Mutating an antibody Fv against ferrous iron transport protein A

The target was bacterial ferrous iron transport protein A: MPETKILKLSEMKTNEKARIKSYSAKGLLKQKLYNMGFIPGSEILMVRTAPLMDPIEVMVQNYFVTIRRTEAKIIEVELI

The starting Fv, numbered sequentially along each chain, was: VH: QVQLQESGPGLVKPSETLSLTCTVSGFSISNSEWHWVRQAPGKGLEWLGVISGSGDSYYNTPFTSRLTISVDTSKNQFSLKLSSVTAADTAVYYCARFKYGYFDHWGQGTLVTVSS VL: EIVLTQSPDFQSVTPKEKVTITCRASQSVGIMLHWYQQKPDQSPKLLIKHASMLVSGIPSRFSGSGSGTDFTLTINSLEAEDAATYYCQQSSDSSITFGQGTKLEIK

The two are predicted to dock like this:
Amino acid sequence: MPETKILKLSEMKTNEKARIKSYSAKGLLKQKLYNMGFIPGSEILMVRTAPLMDPIEVMVQNYFVTIRRTEAKIIEVELI
Amino acid sequence: QVQLQESGPGLVKPSETLSLTCTVSGFSISNSEWHWVRQAPGKGLEWLGVISGSGDSYYNTPFTSRLTISVDTSKNQFSLKLSSVTAADTAVYYCARFKYGYFDHWGQGTLVTVSS
Amino acid sequence: EIVLTQSPDFQSVTPKEKVTITCRASQSVGIMLHWYQQKPDQSPKLLIKHASMLVSGIPSRFSGSGSGTDFTLTINSLEAEDAATYYCQQSSDSSITFGQGTKLEIK
Repeated sequence: MPETKILKLSEMKTNEKARIKSYSAKGLLKQKLYNMGFIPGSEILMVRTAPLMDPIEVMVQNYFVTIRRTEAKIIEVELI
Repeated sequence: QVQLQESGPGLVKPSETLSLTCTVSGFSISNSEWHWVRQAPGKGLEWLGVISGSGDSYYNTPFTSRLTISVDTSKNQFSLKLSSVTAADTAVYYCARFKYGYFDHWGQGTLVTVSS
Repeated sequence: EIVLTQSPDFQSVTPKEKVTITCRASQSVGIMLHWYQQKPDQSPKLLIKHASMLVSGIPSRFSGSGSGTDFTLTINSLEAEDAATYYCQQSSDSSITFGQGTKLEIK
């Protein structure tokens, strides 16, 4: 099978599942997102990206979380 | 804790504009998405559209030419205007809060009758 | 637009029996399918979110299952207070849609 493309969490569509791989930025935002459960190896489900574009809503570690697309763009994921 | 209450005229003449307001208490309107859903007598639920606290909106396709949803954050209210009404627009109108894909809080509903 | 079709439209049921209601989506909605109960002259009440997650405060006799296109709401031991109309709702698409409803009445 071809390798799955790495994409930003902000680019996921509703119903897509992915695994967190890495962060493209460091600092306080990364720490905030880590504390919310966005940890490398964790699975996420994109719960809602529509009808409004922002914020987005995901399920991570069995919790529903709301984040802004600008926050999500520092999280790199691989679709499952 | 979060409460929604619809208000507005219960009778509207054909071809006129139906106008309703939803007053939100117990929660800031700026922090969620706010929807209108209606139910014709004896019929099912029909989604009309959504507005955010920032004023971004999206309307169900059949209503895009007649529906306007607006928000007034200073009053913690959002509203609906439906122009050019007919008897087919007679329904109970609900306002509701939407989060994570589902409606977790509903107003009690208000019946609007379109009749001469 | 995603069309949700419920079955049956109407069912007359005896207390303490098991009741199943189905919802079929015209295309896959993953687990973005939710169930509501509506009693006469009341607002809808959320029962099940994301196909199978029971909402806090809802009796455990209610359960949901399914993914993709085929979903089921189950009431394991029907009580008289469960007489109501039940709706499924999807959130997978830009347009939110509801099933046509399933009315349960007590025999």

All structures and binding effects described here came from computational prediction, and none was measured in a laboratory.

The first mutant, heavy S52I/G101S, gave a large predicted loss against the start, which remained the working design. Heavy S52 had only grazed target L52, and heavy G101 had done the same with target R48 and E57. The mutant could not be placed reliably on the target. Both replacements added bulk, so crowding was a possible cause, but neither could be blamed individually.

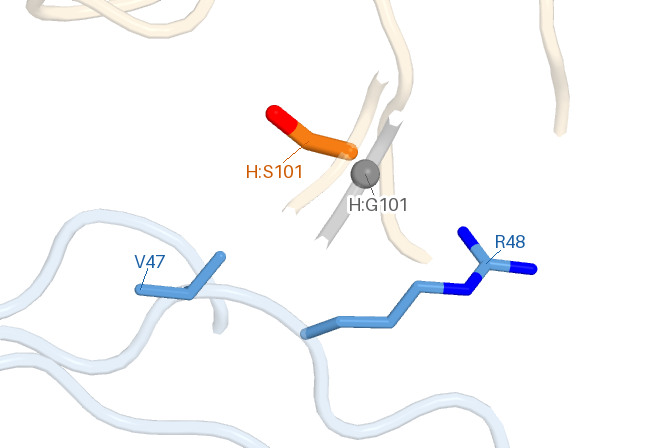
Heavy G101S, with the old residue in gray, the new one in orange, and target V47 and R48 in blue. These views use one predicted model apiece and draw its polar contacts as dashes; the discussion ignores those that don't recur across predictions.

Heavy Y58G/Y100F made no appreciable predicted difference and was not kept. Glycine gave up the contact between heavy Y58 and target P51. Heavy F100 preserved the tyrosine's backbone hydrogen bond to target E57 and its packing against E57 and F64, while also reaching V65 and T66. A loss and a gain might have cancelled, or both might have mattered little.

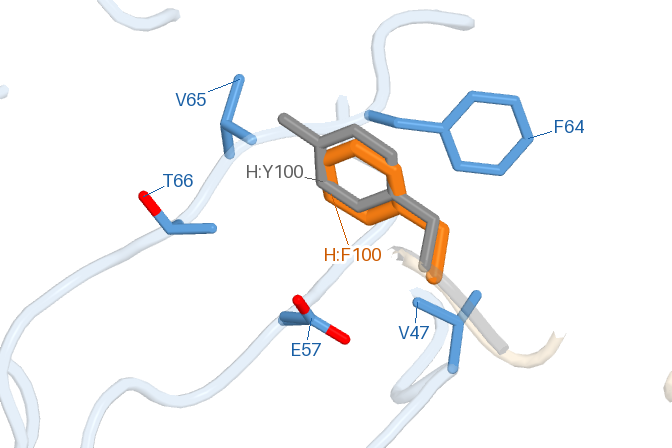
Heavy Y100F among target V47, E57, F64, V65 and T66.

Heavy S52G/K99E was predicted to be very harmful and was dropped. The original residues had made only marginal contact, heavy S52 with target L52 and heavy K99 with target E57 and T66. No dependable binding geometry emerged for the mutant. Putting a negative charge near target E57 could have caused repulsion, although the glycine might also have contributed.

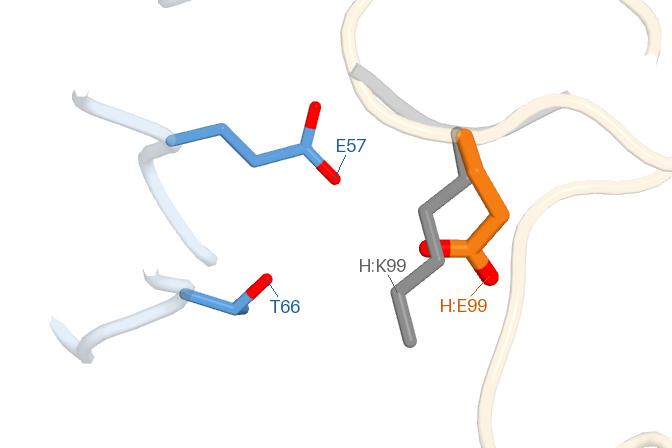
Heavy K99E, overlaid on the working design's pose, near target E57 and T66.

Pairing heavy F98Q with light H50S brought a predicted loss, so the working design stood. Heavy F98 had rested against target R48, and light H50 against target V47 and F64. With both rings replaced, the Fv's position became uncertain. Lost packing was a reasonable explanation, though the two effects could not be separated.

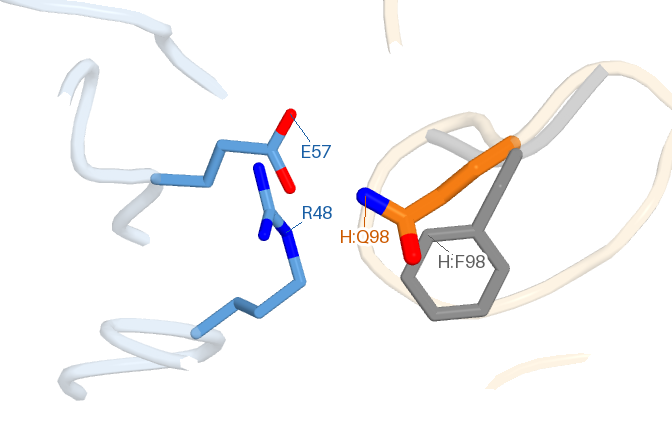
Heavy F98Q, superimposed on the working design's pose, with target R48 and E57.

Light M32L/S94D was predicted to be harmless but offered no gain and was set aside. Light M32 had touched target T14, N15, L45 and V47, whereas the shorter, branched leucine held only N15 and V47. Light 94 stayed peripheral, brushing target A50 and P51 as serine and R48 and P51 as aspartate. Methionine's longer reach appeared dispensable.

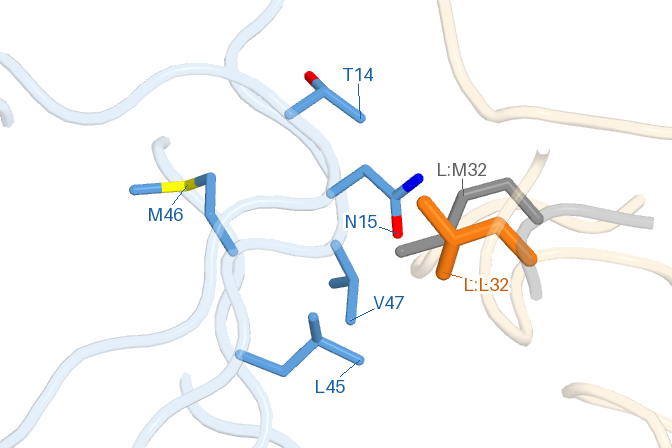
Light M32L beside target T14, N15, L45, M46 and V47.

Heavy Y58F with light S92R gave a large predicted loss and was discarded. Heavy Y58 had contacted target P51, and light S92 had hydrogen bonded to target N15. The mutant had no trustworthy placement. A long, charged arginine may have fitted poorly beside N15, but its effect was not isolated.

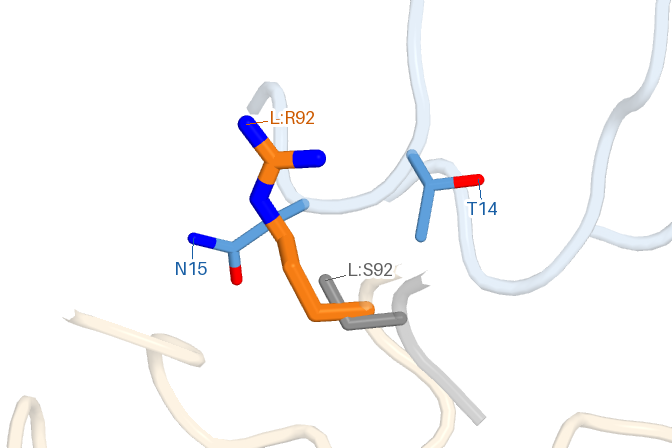
Light S92R near target T14 and N15.

Heavy F98L with light M32L produced a predicted gain and became the working design. Heavy L98 still lay against target R48, and light L32 again touched target N15 and V47. Around them, heavy K99 formed a salt bridge with target E57, heavy E33 added packing against target R48, and heavy D56 met target L52. Heavy E33 and V50 let go of target L52, as did heavy Y58 of target P51. The leucines may have let the Fv settle more closely around the target's charged residues. The earlier neutral result with light M32L/S94D hinted that heavy F98L mattered more, but neither leucine was tested alone.

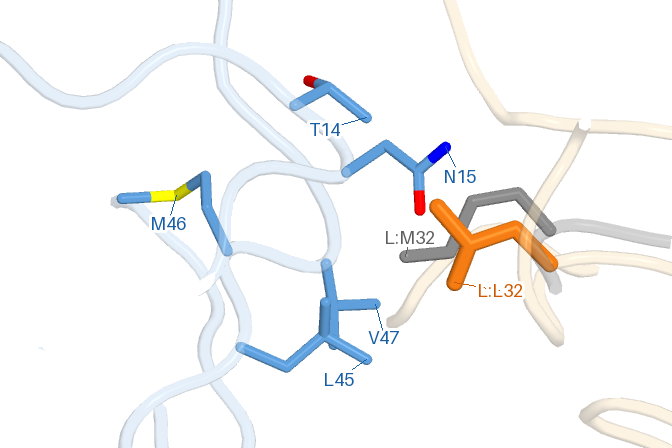
Light M32L in the double leucine mutant, with target T14, N15, L45, M46 and V47.

Heavy Y100F, now on its own, was predicted to be helpful and was kept. Removing the hydroxyl cost a hydrogen bond to target T66, but the ring packed against target V65 and T66 as well as E57 and F64, and the backbone bond to E57 survived. This site apparently valued a snug nonpolar ring over an extra polar interaction.

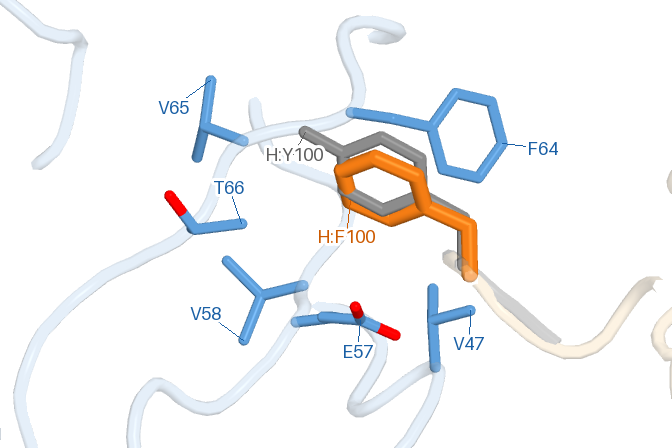
Heavy Y100F with target V47, E57, V58, F64, V65 and T66.

With heavy L98S came a predicted loss, and the mutation was rejected. Leucine had leaned on target R48, while serine found no consistent partner. Light S92 gained a hydrogen bond to target N15, but the heavy K99 salt bridge to target E57 disappeared, and target R48 lost its packing with heavy E33 and its backbone hydrogen bond with light S94. Hydrophobic bulk at heavy 98 seemed to support the surrounding polar contacts.

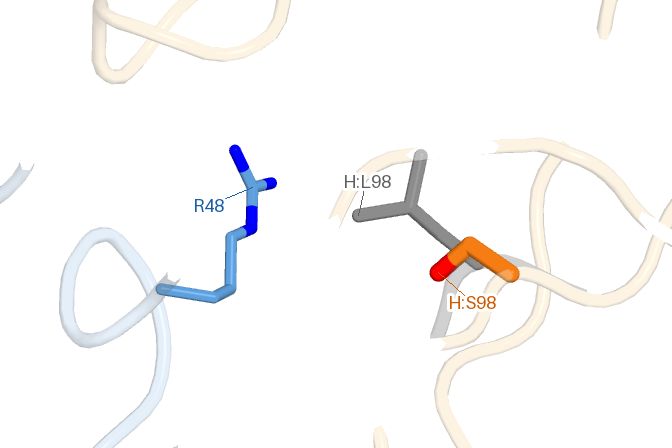
Heavy L98S next to target R48.

Heavy F100H was predicted to be strongly harmful, so phenylalanine stayed. Histidine retained the backbone bond to target E57 but packed only against F64, giving up E57, V65 and T66. Light M53 lost target F64, and light S94 lost its bond to target R48. Heavy Y58 regained target P51, and light S92 traded packing for a hydrogen bond at target N15. The smaller, more polar ring was probably a poor cover for this patch.

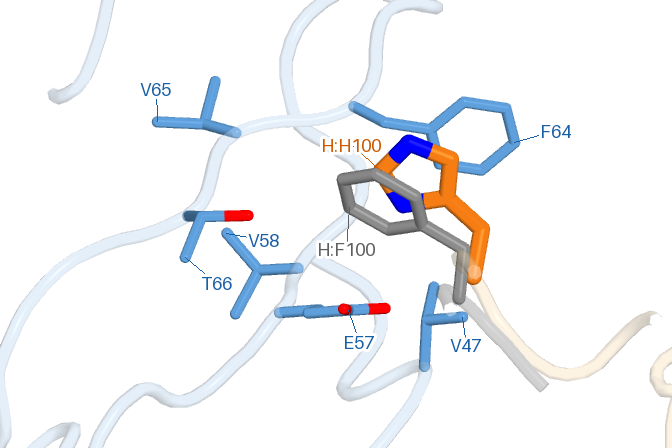
Heavy F100H among target V47, E57, V58, F64, V65 and T66.

Heavy D56V with light S92A yielded a predicted gain, and both entered the working design. Valine kept the aspartate's contact with target L52 and added target M53, which heavy S52 also reached. Light A92 sat against target N15 as serine had. Exchanging a charge for a nonpolar group beside a hydrophobic loop made chemical sense, but either mutation could have supplied the benefit.

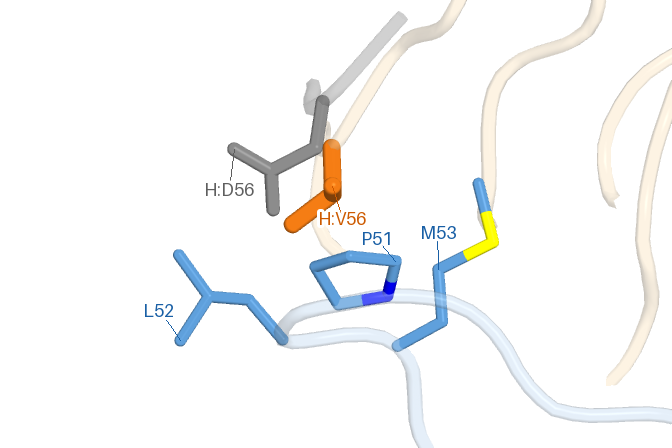
Heavy D56V beside target P51, L52 and M53.

Heavy S52D/G101L led to a large predicted loss and was discarded. Heavy S52 had packed against target M53, and heavy G101 had skimmed target V47 and E57. The mutant's binding mode was unresolved. A charge beside methionine, or a bulky side chain where glycine had none, could each have been disruptive.

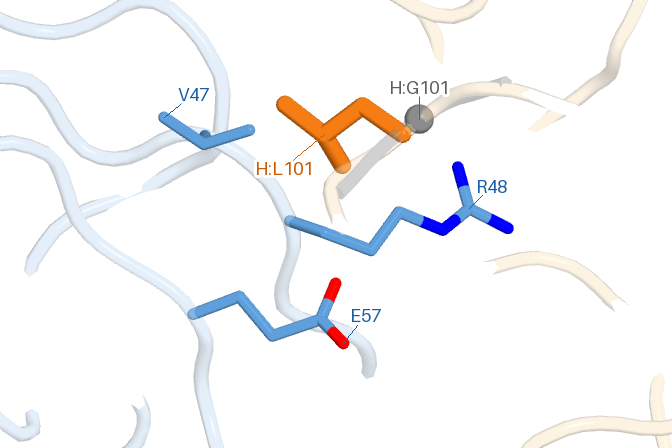
Heavy G101L, laid onto the working design's pose, with target V47, R48 and E57.

Light S94D alone left predicted binding essentially unchanged and was not adopted. Both residues made the backbone hydrogen bond to target R48, which suggested that the side chain mattered little.

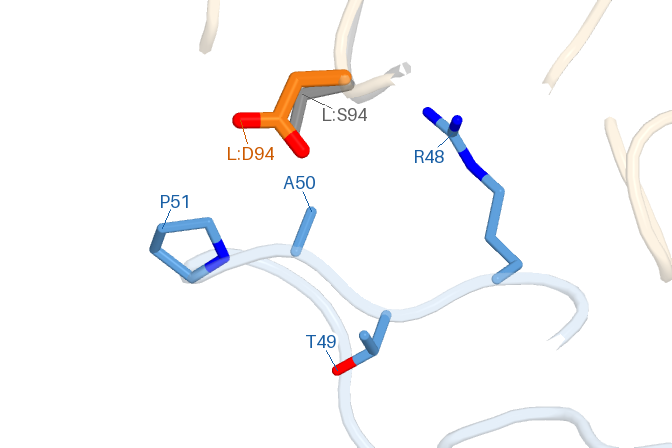
Light S94D near target R48, T49, A50 and P51.

Heavy N31D/V56G came out neutral in the prediction, and the working design stayed as it was. Heavy 31 remained at the fringe of target P55 and R68. Glycine at heavy 56 replaced valine's packing with faint contacts to target P51, L52 and M53. That tolerance suggested the earlier gain owed less to valine's packing than to removing the aspartate or to light S92A.

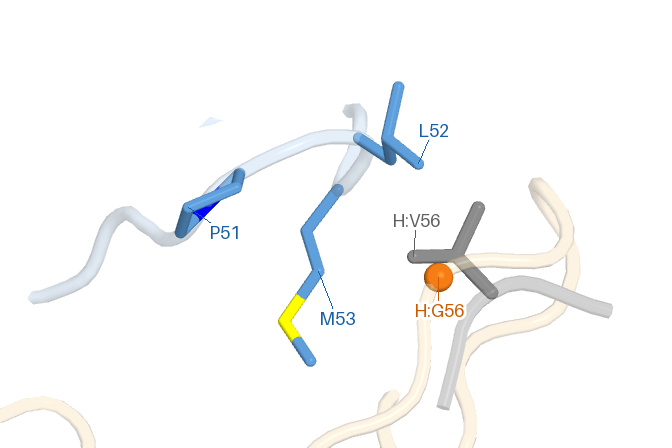
Heavy V56G with target P51, L52 and M53.

Light M53N/S94D was predicted to be neither helpful nor harmful and was not carried forward. Asparagine nearly lost the contact between light M53 and target F64, heavy V56 slipped off target M53, and light D94 kept the backbone bond to target R48. Neither weakened contact appeared essential.

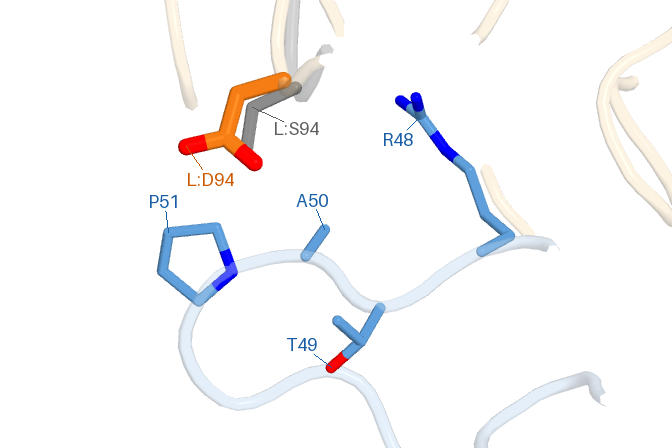
Light S94D in the double mutant, alongside target R48, T49, A50 and P51.

Light G30T gave a predicted gain and was kept. Glycine had scarcely reached target N15, whereas threonine both packed against it and hydrogen bonded to it. Light I31 also met target M59, and light S91 gained a backbone bond to target R48, while heavy S52 and V56 lost target M53. Threonine's hydroxyl and methyl group plausibly suited the asparagine and steadied the light chain against the target.

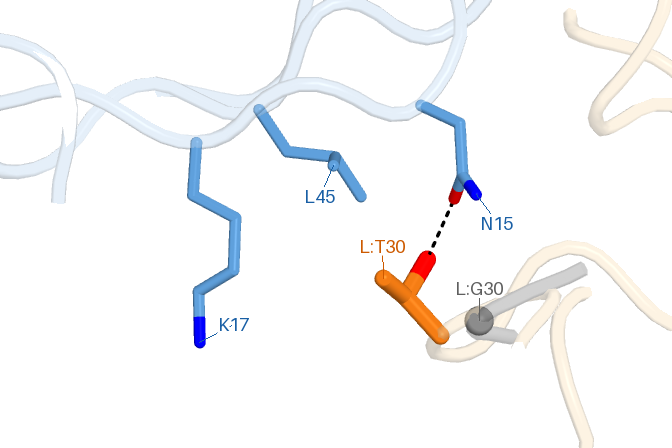
Light G30T with target N15, K17 and L45.

That mutant was the best design overall, a large predicted gain over the start with a confidently modelled interface. It carried heavy D56V/F98L/Y100F and light G30T/M32L/S92A: VH: QVQLQESGPGLVKPSETLSLTCTVSGFSISNSEWHWVRQAPGKGLEWLGVISGSGVSYYNTPFTSRLTISVDTSKNQFSLKLSSVTAADTAVYYCARLKFGYFDHWGQGTLVTVSS VL: EIVLTQSPDFQSVTPKEKVTITCRASQSVTILLHWYQQKPDQSPKLLIKHASMLVSGIPSRFSGSGSGTDFTLTINSLEAEDAATYYCQQSADSSITFGQGTKLEIK

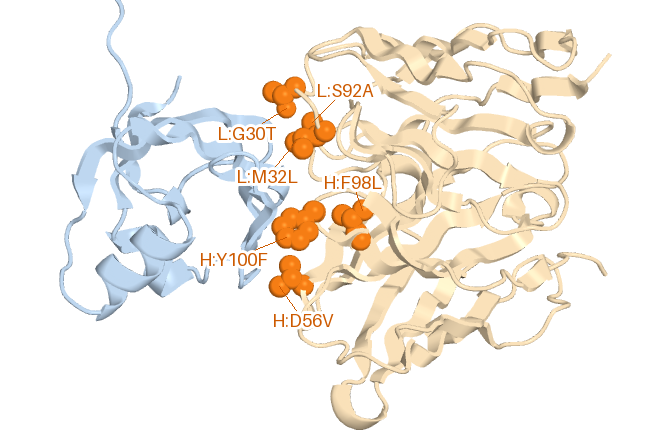
The whole final complex, with the target in pale blue, the Fv in pale orange and the mutated side chains as orange spheres.

The predictions favored a binder centered on the target's strands. Heavy 100 did best as a nonpolar aromatic, covering target V47, E57, F64, V65 and T66 while bonding to E57 through the backbone. Target R48 was well served by leucine at heavy 98, a salt bridge from heavy E33 and backbone bonds with light S91, D93 and S94, while heavy K99 paired with target E57. Around target N15, the favored arrangement had a hydrogen bonding threonine at light 30 and a small residue at light 92, with aliphatic light I31 and L32 covering target L45, V47 and M59. Light 53, light 94 and heavy 56 were more forgiving. The clearest things to avoid were histidine at heavy 100 and serine at heavy 98. Paired mutations also argued, less firmly, against reversing the charge of heavy K99, enlarging heavy G101, replacing heavy S52 or light H50, and putting arginine at light 92.